User: The target is late endosomal/lysosomal adaptor and MAPK and MTOR activator 5 from Parachela, possibly a single domain of it.

Target: MEAQLEKNIREVMNQPQVTGAMCIDRKGLCLTAKGNADSSAAGFLSEISKFANQIVSSDGDSPVVALEYSKSQILLKGGESVCTVIYKEKQQK

Starting nanobody: QVQLQESGGGLVQAGGSLRLSCAASGSSSPIDDWGWYRQAPGKQREFVAISVGTLTFVAGSVKGRFTISRDNAKNTVYLQMNSLEPEDTAVYYCNVIYDIKSYWGQGTQVTVSA

Modelled complex:
């Protein structure tokens, strides 16, 4: 599992505008982080993802949550065992 | 750089109430992502409550007893803690996410005596 998580994170880091990524376990502990991902935010971000999953009517698929900032965004998606977090830069000026 | 200052902690008997405050400074834009965490001696830091936009959520262990609220004009978040139990004894930390960065306060001690 750890080797597959590391491979997936490396592939995400190669995508355009991605500046960071991390995976968070069910207890809010950061399992792996790359780039400008901020592991000290892991608890906050994982709880947001859990809330989104509870609020949105679900047929077994977790929503993607976007936290928007002036030049950047954070994307969250919960899974069965991990919450995946992607940090991206926006293209605008 | 955002700076956070918690206040309102102290010693209280079981069944009592406290209101914690966390004032933020150093942001040029409104902070919209606020959280409260706590850490008891020898334990991992745990989630207590978050406020993101108009949404709030509290941990199951404090649901019905703790309420998170905020005052955007004062750039401040609050944690109203009612029906306190000795198990609520911990250092309580304010946490924000501002412009993708996470910021933490130094914490305020809450002690609940039997």
């Amino acid at each position: 599992m750890e080797a597959q998580l590391e491979k997936n994170i490396r592939e995400v880091m190669n995508q355009p505008q991605v500046t960071g990524a991390m995976c968070i376990d069910r207890k809010g502990l950061c399992l792996t982080a790359k780039g400008n991902a901020d592991s000290s935010a892991a608890g906050f971000l994982s709880e947001i993802s859990k809330f989104a999953n509870q609020i949105v009517s679900s047929d077994g698929d977790s929503p993607v949550v976007a936290l928007e900032y002036s030049k950047s965004q954070i994307l969250l998606k919960g899974g069965e065992s991990v919450c995946t977090v992607i940090y991206k830069e926006k293209q605008q000026k | 750089q955002v700076q956070l200052q918690e206040s309102g902690g102290g010693l209280v008997q079981a069944g009592g109430s406290l209101r914690l405050s966390c004032a933020a400074s150093g942001s040029s834009s409104p902070i919209d992502d606020w959280g409260w965490y706590r850490q008891a001696p020898g334990k991992q830091r745990e989630f207590v409550a978050i406020s993101v936009g108009t949404l709030t959520f509290v941990a199951g262990s404090v649901k019905g007893r703790f309420t998170i609220s905020r005052d955007n004009a004062k750039n401040t978040v609050y944690l109203q803690m009612n029906s306190l139990e000795p198990e609520d004894t911990a250092v309580y930390y304010c946490n924000v996410i501002y412009d993708i960065k996470s910021y933490w306060g130094q914490g305020t001690q809450v002690t609940v005596s039997a």

How does this design sit?

Expert: It covers a largely hydrophobic helical surface around target F44. With each chain numbered sequentially, binder F47, I50, V52 and F57 pack along target F44, E47, I48 and F51. In CDR3, I97 meets target A41, F44, L45 and Y69, while I100 reaches target Y69, I74 and Y87. Binder D33 hydrogen-bonds to target Y69, and S102 to target D38.

All structures here are computed, and every effect reflects a model's assessment of the interface rather than a measurement.

User: What does D33N do in CDR1?

Expert: It is strongly disfavored by the calculation. D33 packs on target F44 and bonds to Y69, whereas the variant has no reliable placement. Asparagine is similar in size but neutral, so the charged carboxylate may be the better partner for the tyrosine hydroxyl.

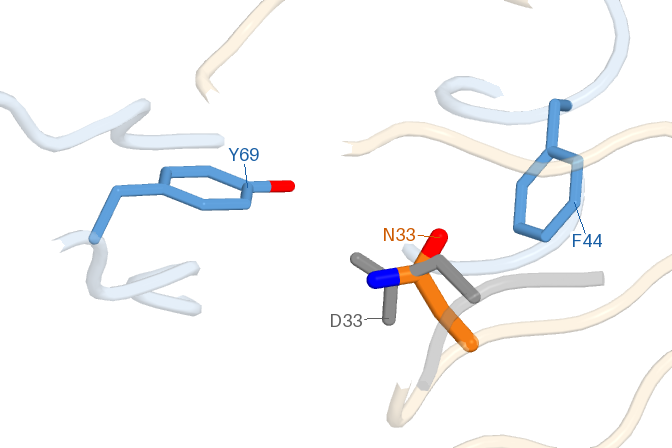
D33N near target F44 and Y69, with old side chains gray, new ones orange and target residues blue. These views use one predicted model apiece and draw its polar contacts as dashes; the description keeps to bonds found in a majority of the models.

User: And G35I+I50L?

Expert: The pair is predicted to boost binding and becomes the current lead. G35 only grazes target F44, but I35 packs against F44 and E47. Position 50 keeps target E47 and trades F44 and I48 for F51. The added nonpolar packing may help, though neither change can take sole credit.

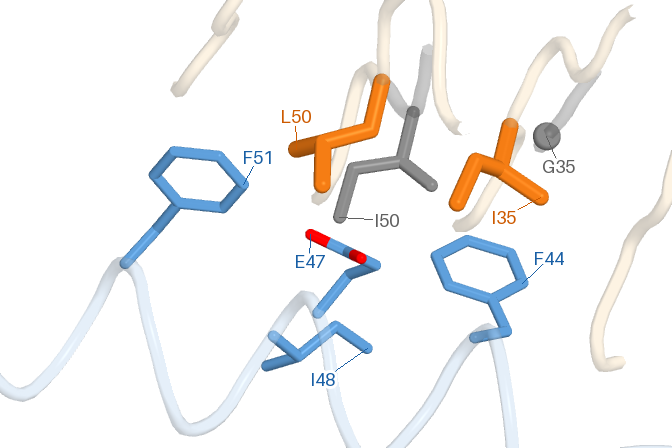
G35I+I50L beside target F44, E47, I48 and F51.

User: What about V96T+S102G in CDR3?

Expert: Affinity is expected to fall sharply, and the model cannot place the binder with confidence. V96 hardly reaches target F44, while S102 bonds to target D38 and S40 and packs on A41. Glycine removes the hydroxyl and may loosen the loop, but threonine could also contribute.

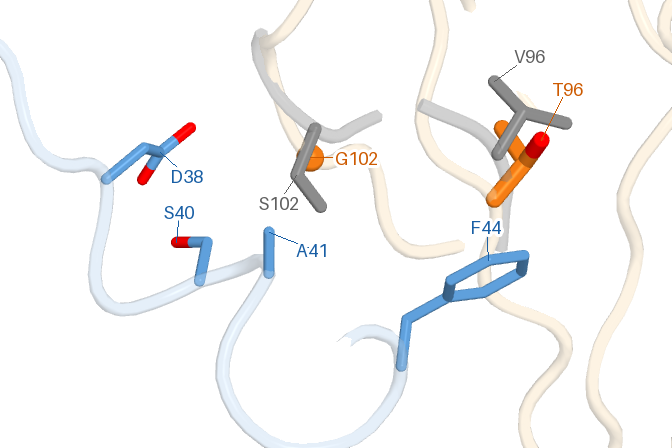
V96T+S102G near target D38, S40, A41 and F44.

User: How does N95T+S102D fare?

Expert: It is predicted to destabilize the complex severely, leaving the pose uncertain. In the lead, N95 just brushes target F44. Aspartate at 102 would bring a negative charge near target D38, a plausible but unisolated cause.

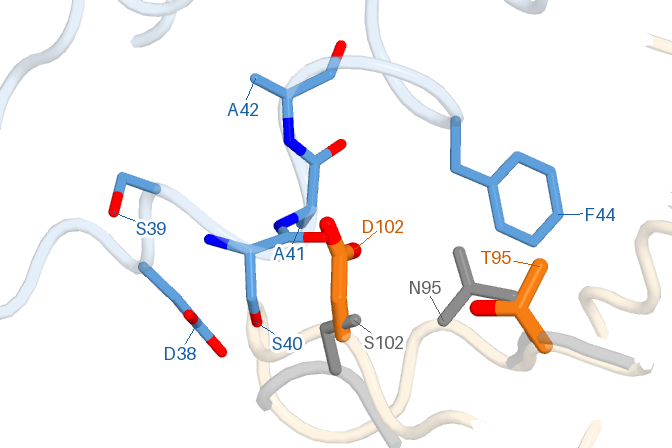
N95T+S102D, overlaid on the lead's pose, near target D38, S40 and F44.

User: And L50I+S102L?

Expert: The calculation strongly disfavors it. L102 keeps the backbone bond to target D38 and replaces the S40 bonds with packing on S40 and F44. I50 swaps target E47 for F44, while binder D33 and V52 lose F44. Either change could be responsible.

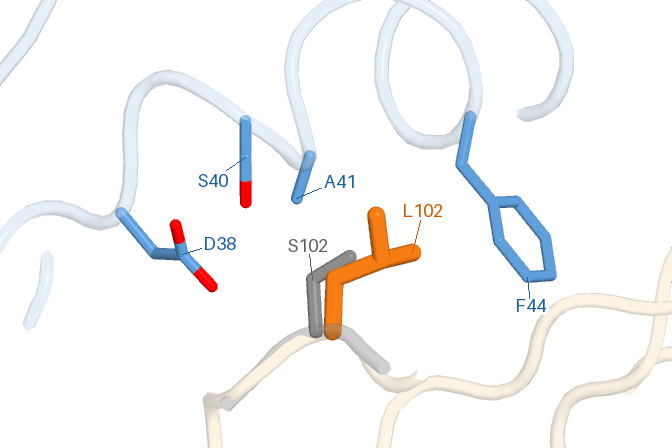
S102L in this pair, beside target D38, S40, A41 and F44.

User: What does S102L do alone?

Expert: It is predicted to leave binding about the same, so the lead stays. Leucine again holds target D38 through its backbone and packs on S40, A41 and F44, perhaps offsetting the lost hydrogen bonds. This implicates L50I in the previous drop, at least alongside I35 and L102.

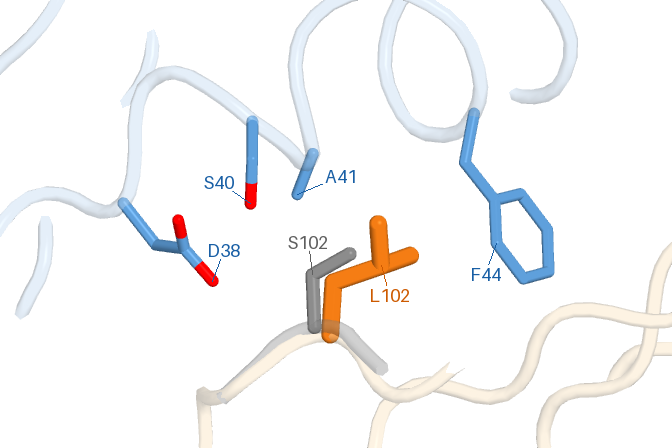
S102L alone, beside target D38, S40, A41 and F44.

User: What about D33T?

Expert: Threonine is expected to reduce affinity greatly, and no dependable pose emerges. It lacks aspartate's charge and may not reach target Y69. Together with D33N, this suggests that being small and polar is not enough here.

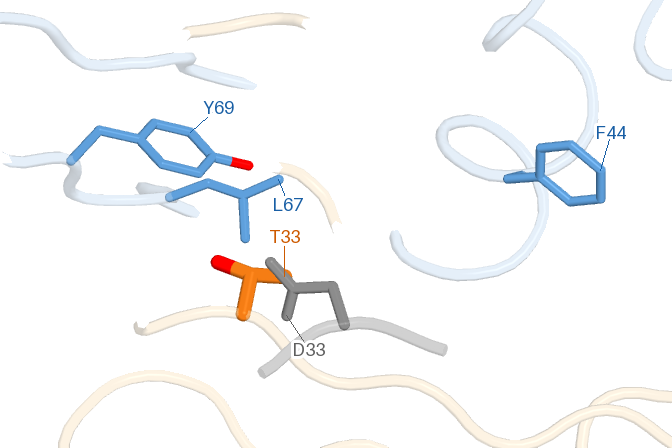
D33T near target F44, L67 and Y69.

User: And I97L+S102F?

Expert: The complex is predicted to be heavily destabilized, with its geometry unresolved. I97 fits against target A41, F44 and L45. Leucine's different branching might spoil that fit, or phenylalanine might crowd target S40 and A41.

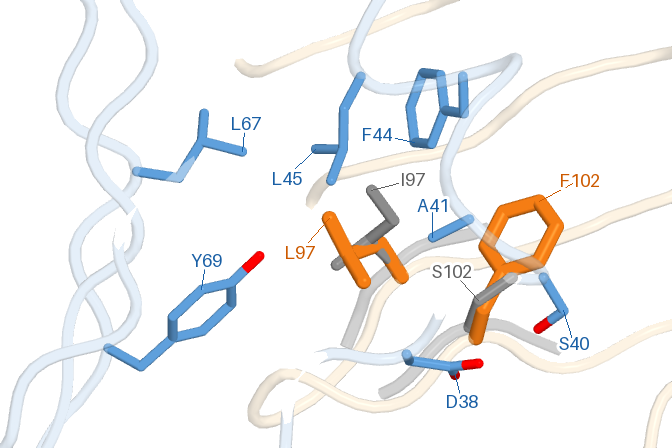
I97L+S102F near target S40, A41, F44 and L45.

User: How about I100T+S102T?

Expert: This is strongly disfavored by the calculation, which finds no convincing arrangement. I100 lies on target Y69, I74 and Y87, a hydrophobic patch that a smaller, polar threonine would probably cover poorly. The share owed to S102T is unknown.

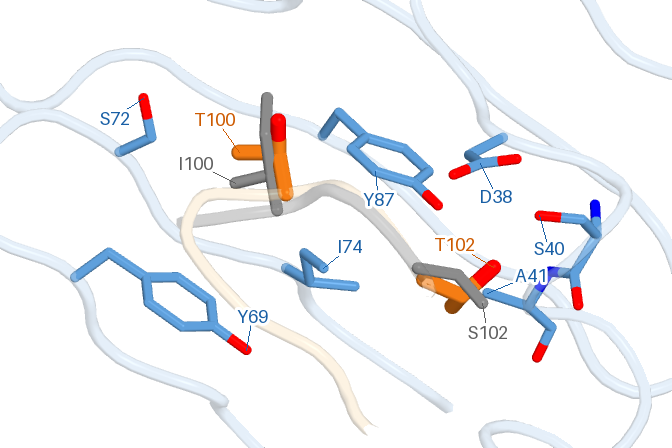
I100T+S102T, overlaid on the lead's pose, near target S40, Y69, I74 and Y87.

User: What happens with N95G+I97V?

Expert: Binding is predicted to diminish substantially. V97 keeps target F44 and gains Y69 but loses A41 and L45, while G95, like asparagine, scarcely touches F44. Valine may be too short, or glycine may make the loop base too flexible.

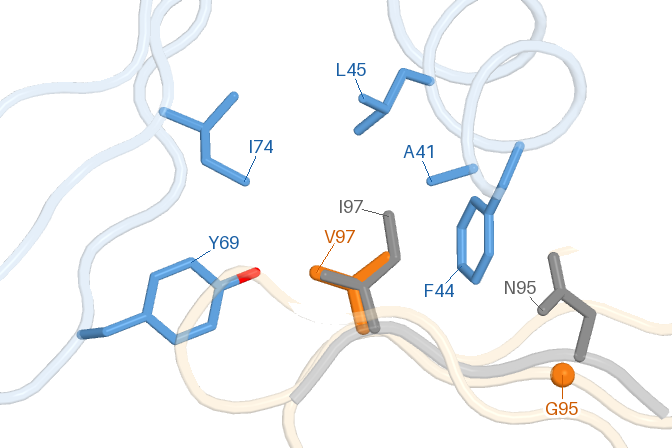
N95G+I97V near target A41, F44, L45 and Y69.

User: And F57M+D99W?

Expert: A large reduction in affinity is expected, with no trustworthy pose. In the lead, F57 packs on target F51 and I55, and D99 only skims target Y69. Tryptophan might crowd that loop, but the contacts cannot settle the cause.

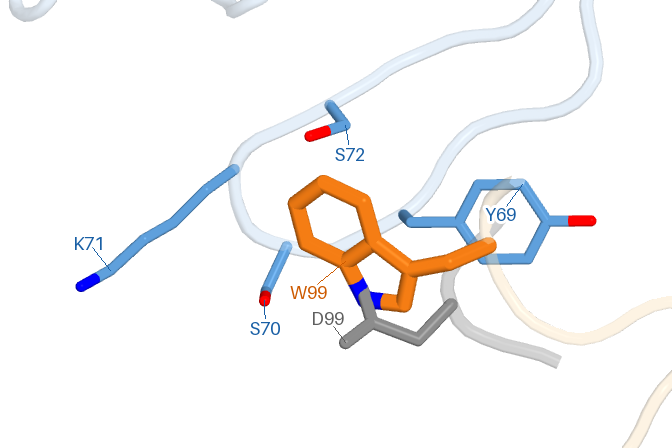
D99W, overlaid on the lead's pose, near target Y69, S70, K71 and S72.

User: What about F57A+S102L?

Expert: The calculation favors it, making it the current lead. A57 still touches target F51 but gives up I55. L102 keeps its backbone bond to target D38 and packs on S40 and A41. Since S102L alone is roughly neutral, the gain seems to come from F57A or the combination. A smaller residue may let CDR2 settle against the helix.

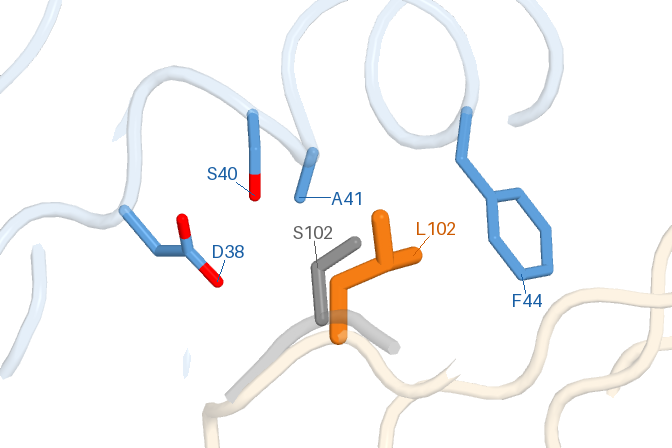
S102L in this pair, beside target D38, S40, A41 and F44.

User: From there, what does I35V+A57P do?

Expert: It is predicted to destabilize the complex markedly. V35 retains target F44 but loses E47. P57 still meets target F51, yet nearby binder L55 loses that contact. Proline may distort the backbone, though its effect is not separated from valine's.

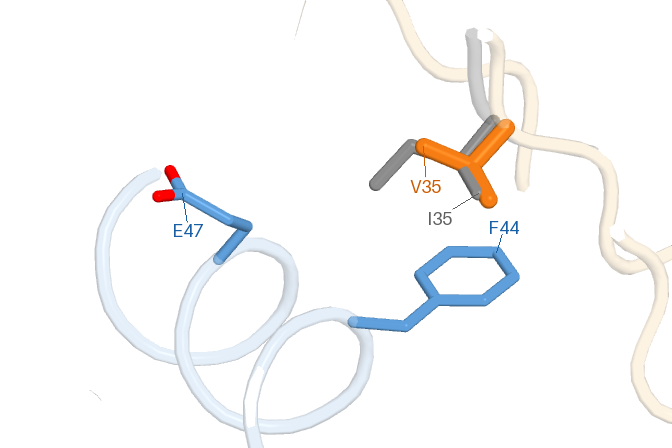
I35V beside target F44 and E47.

User: And A57R+L102S?

Expert: These changes are expected to reduce affinity. R57 keeps target F51 and adds a hydrogen bond to Q54, and S102 regains a bond to the target S40 backbone. The extra bonds bring no net benefit, possibly because a long, charged residue suits position 57 poorly.

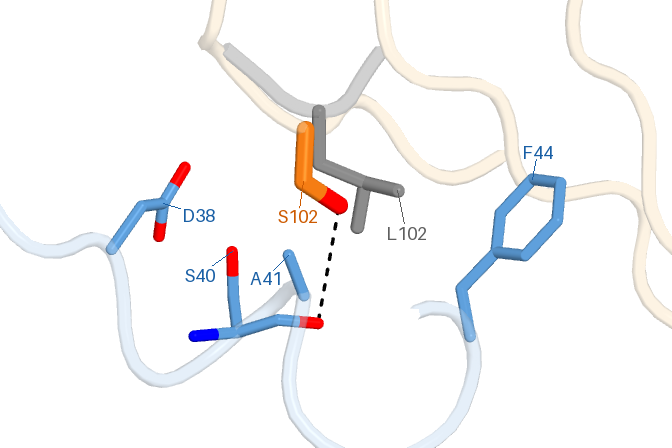
L102S beside target D38, S40, A41 and F44.

User: How does D33F+I97L fare?

Expert: Predicted binding diminishes drastically, and the binder's position becomes unclear. Phenylalanine cannot replace D33's hydrogen bond to target Y69, and leucine reshapes a side chain that packs on target F44, L45 and Y69. Either could matter.

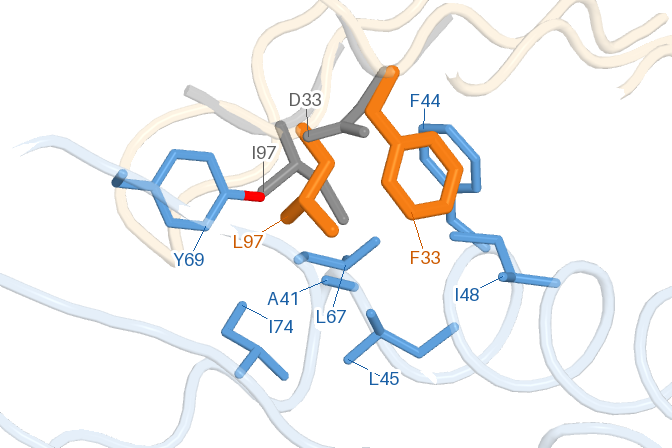
D33F+I97L, overlaid on the lead's pose, near target F44, L45 and Y69.

User: What about reverting with I35G?

Expert: The reversion is predicted to stabilize the complex and becomes the current lead. Position 35 gives up its packing on target F44 and E47, but binder Y37 and L50 now pack on F44, and L55 gains target A52. Glycine apparently leaves its neighbors room to close in, which suggests that I50L drove the earlier paired gain.

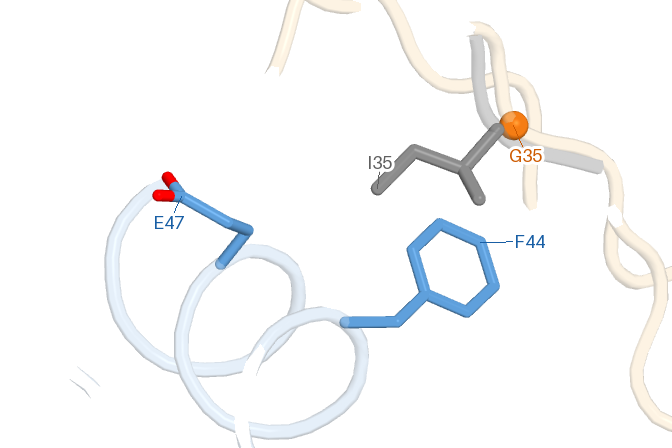
I35G beside target F44 and E47.

User: And A57L+D99L?

Expert: The calculation disfavors this heavily and yields no credible pose. Leucine adds bulk where A57 meets target F51 and removes the charge at 99, which has little contact with target Y69. Crowding or an altered loop shape could explain it.

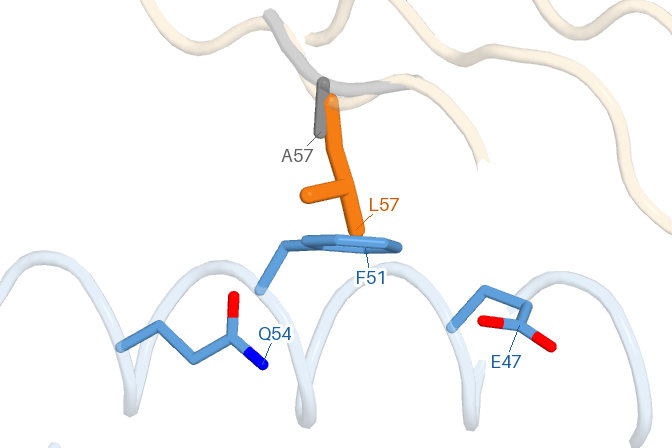
A57L, overlaid on the lead's pose, near target E47, F51 and Q54.

User: What does N95D do?

Expert: It is expected to reduce affinity steeply, with the binding mode left in doubt. N95 now packs on target F44. Aspartate has nearly the same shape, so burying a charge against that aromatic ring is a likely cost.

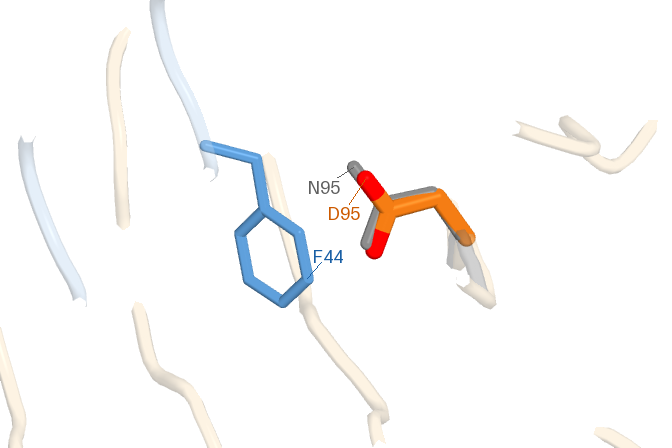
N95D, overlaid on the lead's pose, beside target F44.

User: And L50M+L102N?

Expert: Together they are predicted to diminish binding greatly. M50 keeps target F44, E47 and I48 and adds F51, while N102 preserves the contacts with target D38 and A41. Binder L55 loses target A52, but the contacts do not explain so large a drop.

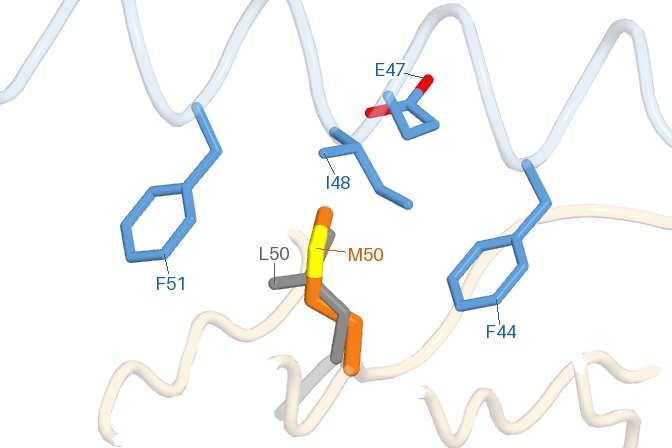
L50M beside target F44, E47, I48 and F51.

User: Which design is best overall?

Expert: The lead carrying I50L+F57A+S102L, with G35 restored. It is strongly favored over the start by the calculation, and its interface is modelled with confidence.

Final sequence: QVQLQESGGGLVQAGGSLRLSCAASGSSSPIDDWGWYRQAPGKQREFVALSVGTLTAVAGSVKGRFTISRDNAKNTVYLQMNSLEPEDTAVYYCNVIYDIKLYWGQGTQVTVSA

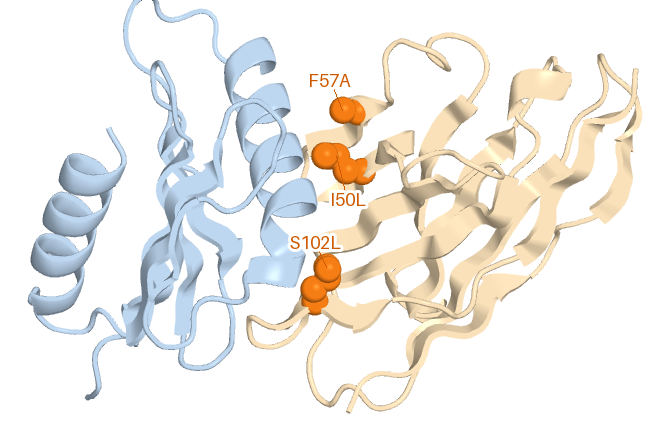
The final complex, with the target pale blue, the binder pale orange and side chains that differ from the start as orange spheres.

User: What does this target want from a binder?

Expert: The predictions favor close, mostly hydrophobic packing along the target helix. Binder Y37, L50, N95 and I97 surround target F44, with G35 leaving room, while F47, L55 and a small A57 cover target F51. I100 supplies a nonpolar side chain for target Y69, I74 and Y87. The polar anchors are D33's bond to target Y69, Y37's bond to the target F44 backbone, and the backbone of 102 bonding to target D38. Serine and leucine both fit at 102, and leucine is in the best design.

The clearest things to avoid are replacing D33, putting a negative charge at 95 and filling position 35 with isoleucine. Paired changes also argue, less firmly, against bulk or proline at 57, replacing L50, and shortening or reshaping I97 and I100.